Designing a minibinder against a Roseateles acetyltransferase

The target is an acetyltransferase (GNAT) domain-containing protein from unclassified Roseateles, possibly just one domain of it: MRGVEMVIPIAAAGQGPVWTVRRALPSDAEQIAAHACYREEDAARRAGYAEWVRPRIGSRRYIGFFAMHEGRVIGGAGVVLLDWGPTRANPAGQMGRVANVLTDAALRGRGIATDLVARAMAACEALGVREFNLGATPEGKGLYRSLGFVEYPAEMRRRVTAAP

The starting design is a helical minibinder of 80 residues: MNPEAVLEESKSDLQTVKEHKGDKQGAAEFLVSLKKELEEVKKKNKLTKKEMKMYKDIKKDYKKYLKENPEVGELVKALQ

The two are predicted to dock like this:
Amino acid sequence: MRGVEMVIPIAAAGQGPVWTVRRALPSDAEQIAAHACYREEDAARRAGYAEWVRPRIGSRRYIGFFAMHEGRVIGGAGVVLLDWGPTRANPAGQMGRVANVLTDAALRGRGIATDLVARAMAACEALGVREFNLGATPEGKGLYRSLGFVEYPAEMRRRVTAAP
Amino acid sequence: MNPEAVLEESKSDLQTVKEHKGDKQGAAEFLVSLKKELEEVKKKNKLTKKEMKMYKDIKKDYKKYLKENPEVGELVKALQ
């Protein structure tokens, strides 16, 4: 397995920028928050997300990677490690929630997000994580299927509606 | 836990810290976690000869980095 120093060209035809990958460090908490809260209407929540994620990066309860080009972050992906509790199928009891997957709009469709998610999951697998979940946009489902995700219709969501 | 995979990731993570100088507090926090995981893999597993060599090499490199970067070294001590 090659390390994070390896340069992987996006395409043989050379139409897009060459990019490299690096591990997220605690000092990257603000960049991760920018990906987590990428919409302008969510900008006010970025500081709180950065404060939440920073200690989790240091303690390996958040594992993230960035795609880099000319010193600039052009994409990111991460996994939040959750103490899910042991089950028969997942005795270690950890769940890896894939989150904060974002690539610069002009550079999408080049395999950047796929590579970043794969690296983040592999790092979690090395620590014993055997189960992952995520919420996919319609546009992202093909990417996640290529990484082995399947739709799981047994999962249900209830959102409690509260009057402020 | 896959010991060889953990050791490979630890080596790569240490290299990342070396390449991103200028964030001494973040480096120290990350290095404390790295050392904890490195010791855990050795404690919970019977390492092969290859894995033991990897473990020892990473420990040597870790200690060298802290000696060469004493402000980070002091922050690591303070966080432990």

The site spans target residues R22 to S27, the stretch from P55 to R60, and a largely nonpolar patch of F65, A122, A123, A126 and L127. The binder faces it with helices 1 and 2 and the loop between them. All structures and binding effects here come from computation rather than measurement. Each step mutates the incumbent, the best design so far, and mutated positions always belong to the binder.

Step 1 is E9→F + H20→Y + A27→N + S33→N. E9 rests on target A123, H20 hydrogen-bonds to target R22, A27 has no lasting contact, and S33 hydrogen-bonds to target R60 and the G58 backbone. The prediction is a large improvement, and this becomes the incumbent. F9 lies against target R2, F65, A122 and A123. Y20 leans on target R22, N27 grazes target L25, N33 keeps the bond to target G58, and binder N2 gains a backbone hydrogen bond with target A126. A ring plausibly suits the nonpolar patch better than a carboxylate, though no mutation is isolated.

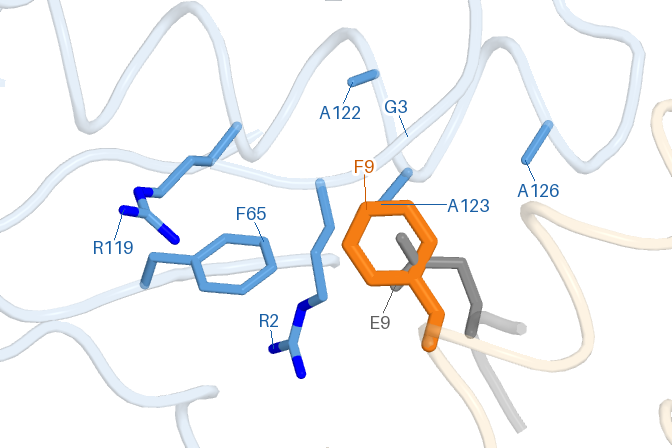
E9→F near target F65, A122 and A123, with the old side chain gray, the new one orange and target residues blue. Dashes in these pictures mark polar contacts in a single prediction; only those that persist from model to model count as bonds in the text.

Step 2 is D13→E + G26→A + F30→Y + L34→M. D13 forms salt bridges with target R23 and R60, and F30 nestles among target R23, L25, P26, I57, G58 and R60. G26 and L34 make only glancing contact. With these in place, predicted affinity falls sharply, and no reliable binding arrangement emerges. Lengthening the acid or adding a hydroxyl to the ring may upset a close fit.

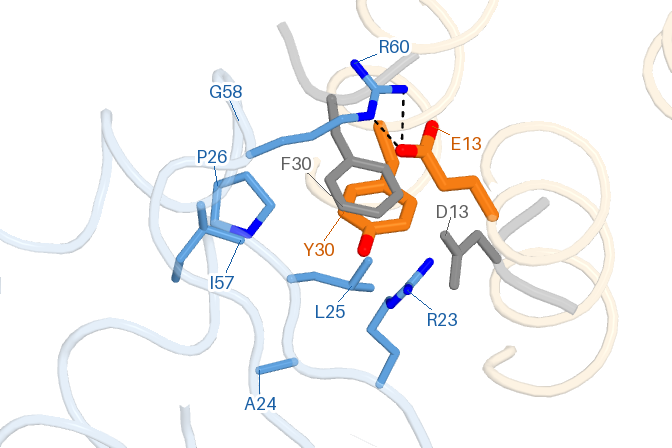
F30→Y and D13→E near target R23, L25 and R60.

Step 3 is G26→E + V32→K + V76→I. G26 brushes target P26 and R54, while neither valine steadily touches the target. Introducing these greatly decreases predicted affinity. The binder cannot be placed with confidence, so contacts cannot identify the cause.

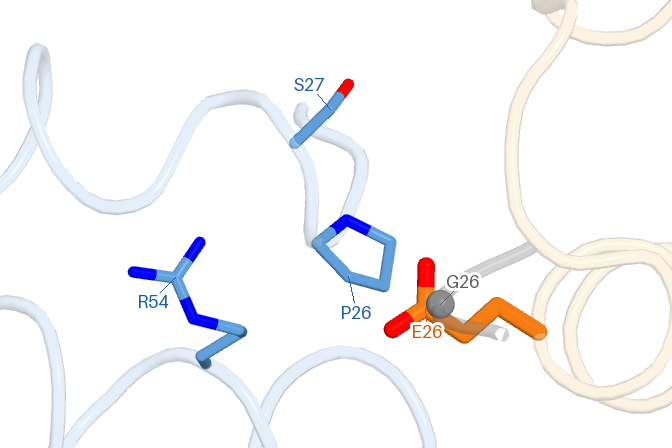
G26→E near target P26, S27 and R54.

Step 4 is M1→L + N33→Y. M1 skims target A126, G128 and R130, and N33 bonds to the target's G58 backbone beside S59 and R60. Against the incumbent, the computed result is far worse, with no dependable complex. Tyrosine may be too bulky to sit so near the target backbone, although M1→L could contribute.

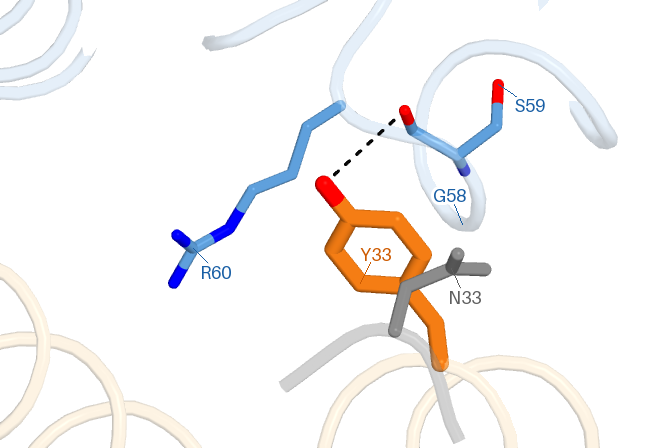
N33→Y beside target G58, S59 and R60.

Step 5 is E8→D + S12→T + Y20→R + F30→P. E8 and S12 graze target R2, Y20 rests on target R22, and F30 sits between target L25 and I57. This variant is predicted to bind far worse, and its placement is uncertain. Proline is a natural suspect, since it removes the ring and tends to break helices.

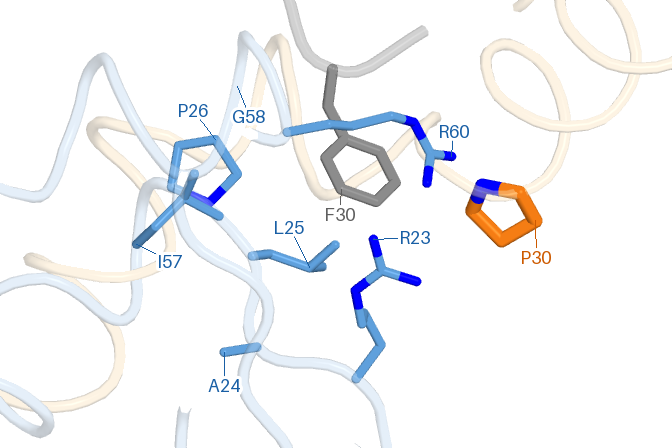
F30→P, overlaid on the incumbent's pose, near target L25, P26 and I57.

Step 6 is E8→D + G26→E. Both old residues are peripheral, E8 near target R2 and G26 near target P26 and R54. The prediction is a large regression, without a trustworthy pose. Aspartate favors helices less than glutamate does, but the faint original contacts do not explain the loss.

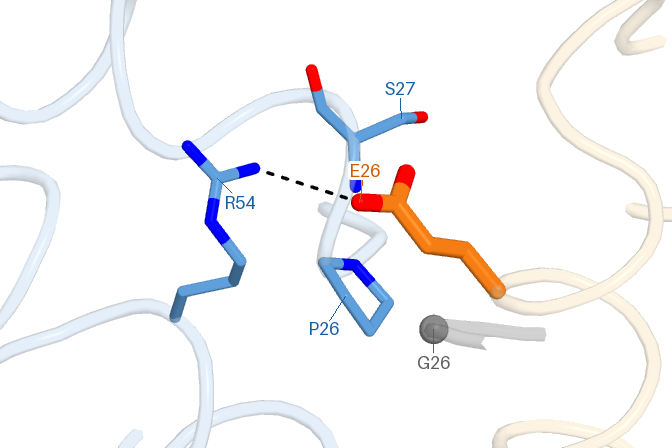
G26→E beside target P26, S27 and R54.

Step 7 is F9→R + G26→D + E29→F. F9 covers the nonpolar patch, G26 brushes target P26, and E29 just reaches target G58. When you make these mutations, predicted affinity drops steeply and the modelled complex becomes unreliable. Putting a charge on the nonpolar patch is one likely cost.

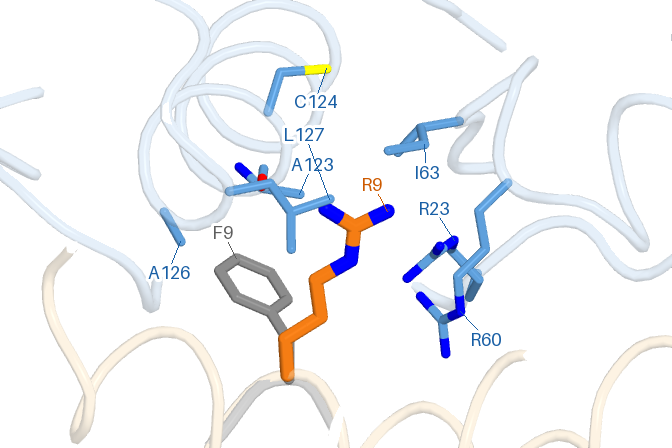
F9→R, superimposed on the incumbent's pose, near target A123, A126 and L127.

Step 8 is L75→K + V76→I, both in helix 4 and without stable target contact. Introducing the pair increases predicted affinity, and both are carried forward. Neither new residue engages the target, so any benefit is presumably indirect, perhaps through the binder's own fold.

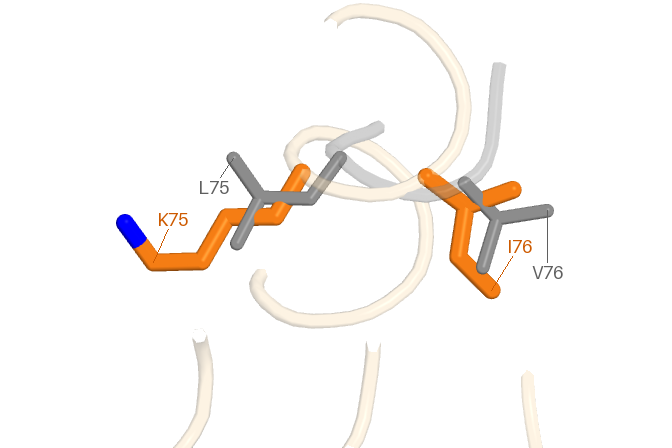
L75→K and V76→I, with no target residue close enough to draw.

Step 9 is V6→I + E8→A + F9→M + N33→S. In the new incumbent, V6 touches target A126, E8 touches target G3, F9 covers the patch and target V4, and N33 bonds to target G58. The computed result is about equivalent, so the incumbent stays. I6 keeps target A126, A8 loses contact, M9 lies on target A123 and L127, and S33 retains the backbone bond. Preserving the nonpolar contact and that bond may be enough, though opposing effects could cancel.

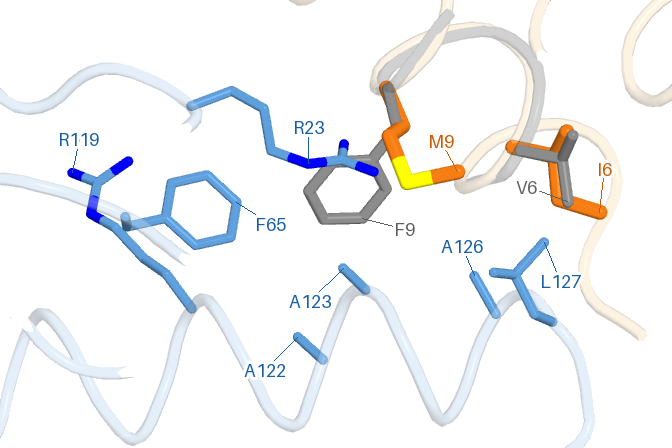
F9→M and V6→I near target A123, A126 and L127.

Step 10 is M1→R + Y20→F + G22→N + E37→I. M1 skims target A126 and G128, Y20 rests on target R22, and G22 grazes target S27. E37 touches target L127 and forms a salt bridge with target R60. This variant is expected to bind far worse, and no convincing complex appears. Isoleucine cannot keep the salt bridge, which may account for part of the loss.

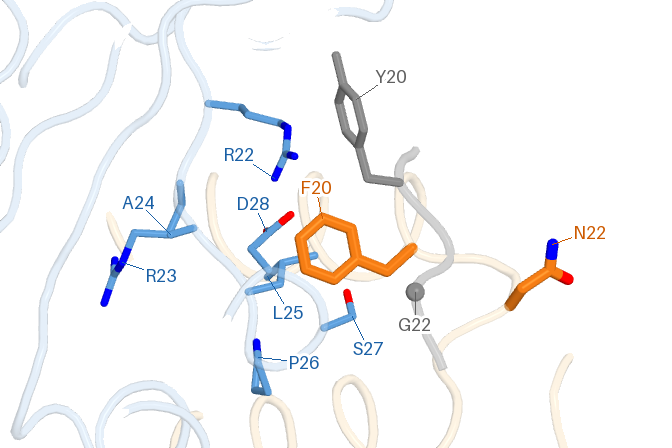
Y20→F and G22→N, overlaid on the incumbent's pose, near target R22, L25 and S27.

Step 11 is F9→Y + E29→D. F9 covers target F65 and the nearby alanines, while E29 forms a salt bridge with target R54. The prediction is a major regression, with the binder's position unresolved. The hydroxyl may be costly to bury, or the shorter acid may fail to reach its partner.

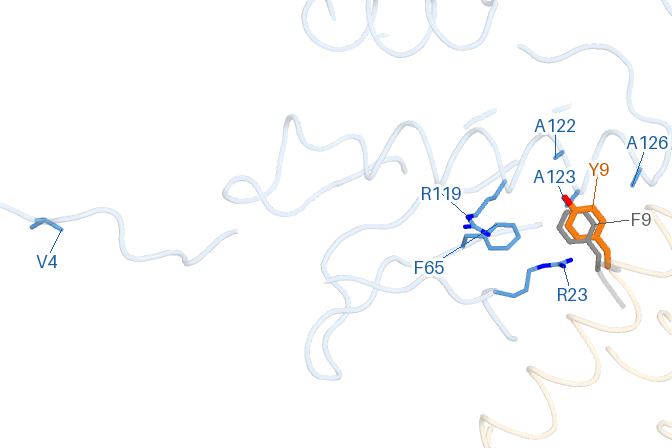
F9→Y near target V4, F65, A122 and A123.

Step 12 is E8→H + E29→L + N33→W. The old residues meet target G3, R54 and G58, respectively. When you put these in, predicted affinity falls a long way, leaving no credible pose. Losing the salt bridge could matter, and tryptophan may crowd the target backbone, as suspected for tyrosine in step 4.

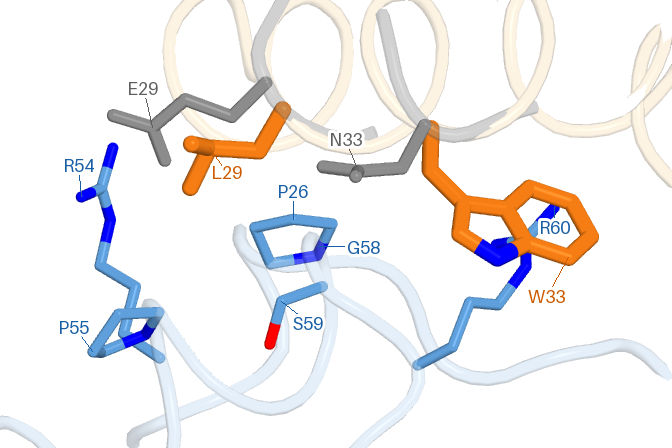
N33→W and E29→L, laid over the incumbent's pose, near target R54, G58 and S59.

Step 13 is T16→W. T16, in helix 1, sits against target R22 and L25. Introducing tryptophan greatly decreases predicted affinity, and the binder has no well-defined placement. Here one mutation is responsible, probably because its large ring does not fit where threonine does.

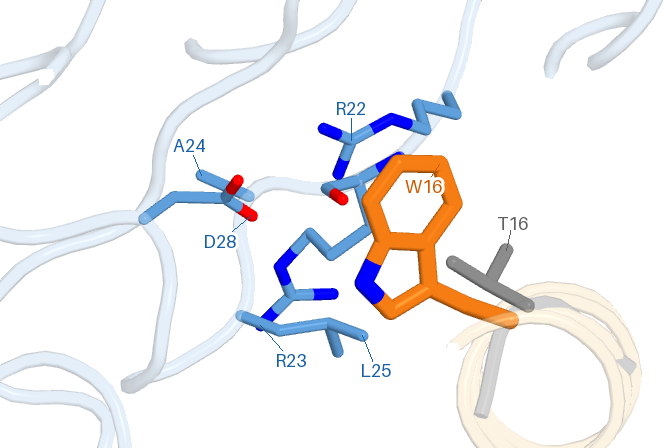
T16→W, overlaid on the incumbent's pose, near target R22, R23 and L25.

Step 14 is V72→A, at a helix 4 position with no persistent target contact. The computed result is better than the incumbent, which it replaces. A72 also stays off the target, but binder V6 gains target L127, and Y20 moves from target R22 to L25 and S27. F9 loses target A126, and binder D23 loses a salt bridge with target R54. The smaller side chain may let the helices settle differently.

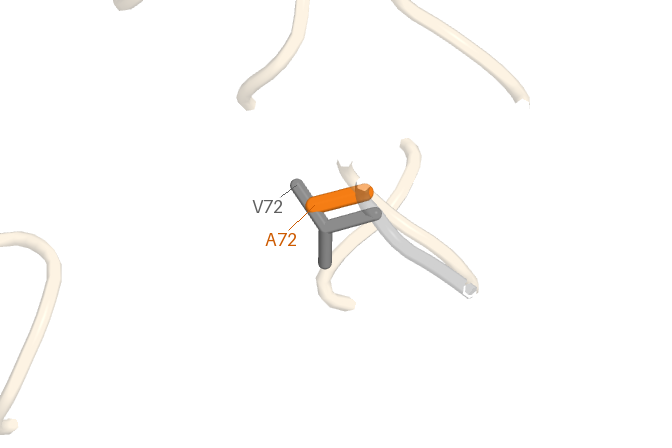
V72→A, with no target residue near enough to show.

Step 15 is S10→L + G26→E + K63→E. G26 brushes target P26, and the other two have no regular contact. This variant is predicted to bind better and becomes the incumbent. L10 grazes target R60, E26 rests on target S27, and E63 stays off the interface. Binder V17 gains target L25, while N27 gains target P26 and a hydrogen bond to the target's S27 backbone. Since G26→E also appears in the losses of steps 3 and 6, its effect seems to depend on the surrounding sequence, or its companions caused those losses.

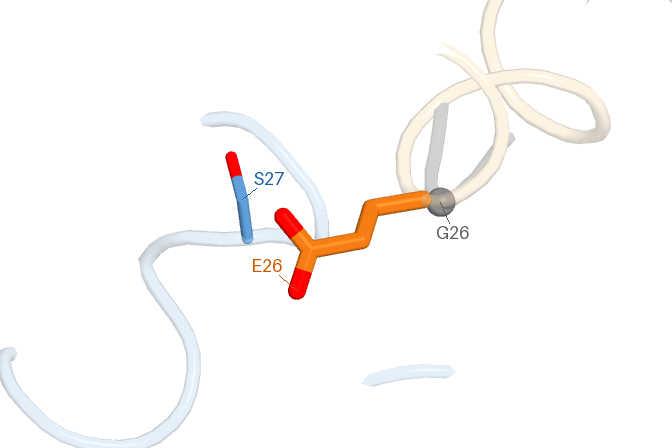
G26→E beside target S27.

Step 16 is F9→L. F9 lies against target F65, A122 and A123. The prediction is a regression, so phenylalanine stays. L9 touches target A123 and L127 but misses F65 and A122. Binder N2 loses its bond to target A126, and V17 and N27 slip off target L25 and P26, respectively. Being nonpolar is apparently not enough, and the ring's shape may help seat the whole binder.

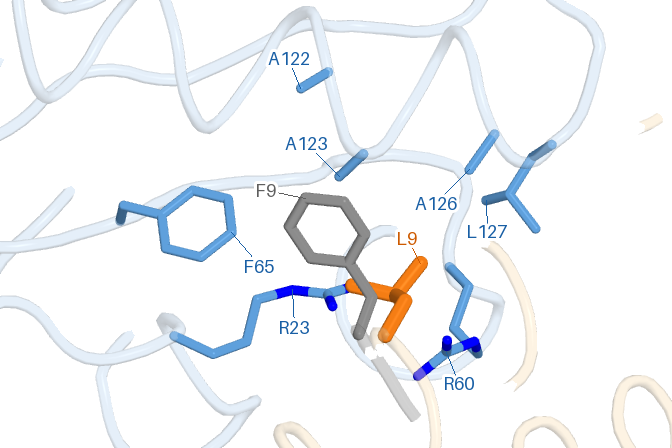
F9→L near target F65, A122, A123 and L127.

Step 17 is F30→E. F30 is surrounded by target R23, L25, P26, I57 and R60. When you put glutamate there, predicted affinity plunges and no reliable complex remains. Despite the arginines, this spot seems to need nonpolar bulk, and an arginine's hydrocarbon stem can itself form a wall for a ring.

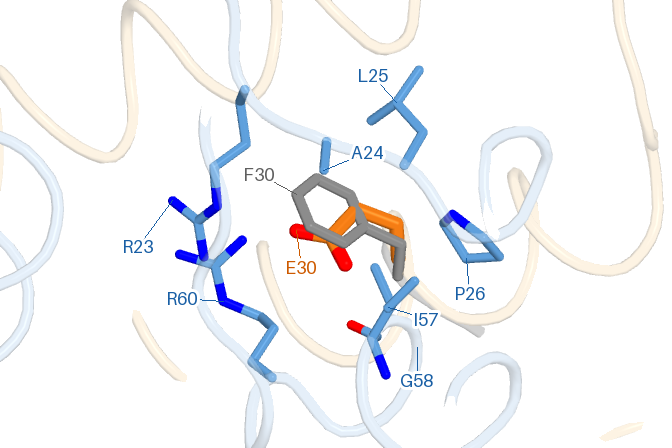
F30→E, superimposed on the incumbent's pose, among target R23, L25, I57 and R60.

Step 18 is F9→I + Y20→N + N27→Q + N33→G. F9 covers the patch, Y20 lies on target L25 and S27, and N27 and N33 hydrogen-bond to target S27 and G58, respectively. Introducing these sharply decreases predicted affinity and leaves the pose uncertain. Losing both rings while altering both hydrogen-bonding side chains probably removes too much at once.

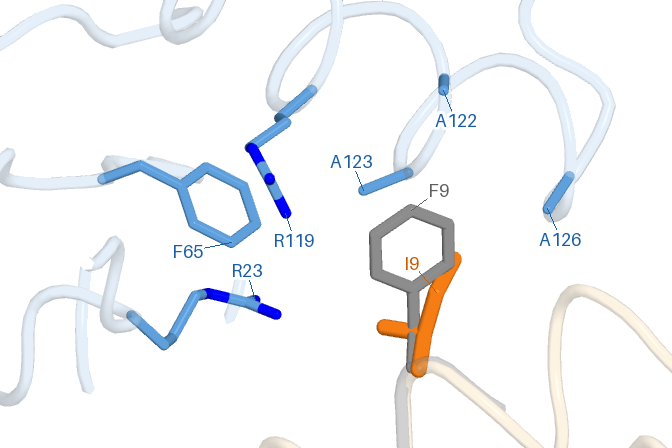
F9→I near target F65, A122 and A123.

The best design overall comes from step 15 and is predicted to bind far better than the start. It carries E9→F + S10→L + H20→Y + G26→E + A27→N + S33→N + K63→E + V72→A + L75→K + V76→I.

Its sequence is: MNPEAVLEFLKSDLQTVKEYKGDKQENAEFLVNLKKELEEVKKKNKLTKKEMKMYKDIKKDYEKYLKENPEAGEKIKALQ

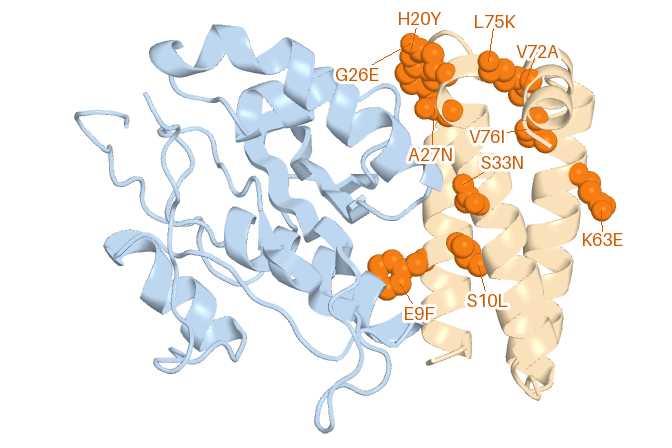
The final complex, with the target pale blue, the binder pale orange and side chains that differ from the start as orange spheres.

The predictions favor a binder anchored by phenylalanines, with F9 on target F65, A122 and A123, and F30 among target R23, L25, P26, I57 and R60. Single mutations support both choices, although methionine at position 9 is tolerated in one combination. Binder V6 extends the nonpolar contact to target A126 and L127, while a compact T16 joins V17 and Y20 around target L25.

Around these anchors, the favored design uses the acids D13, paired with target R23 and R60, and E37, paired with target R60. Small polar side chains at binder positions 27 and 33 hydrogen-bond to the target backbone, though these polar roles are never tested singly. The predictions argue against leucine at 9, tryptophan at 16 and glutamate at 30, and less directly against arginine or tyrosine at 9 and large rings at 33. They also reward some changes in helix 4, away from the interface.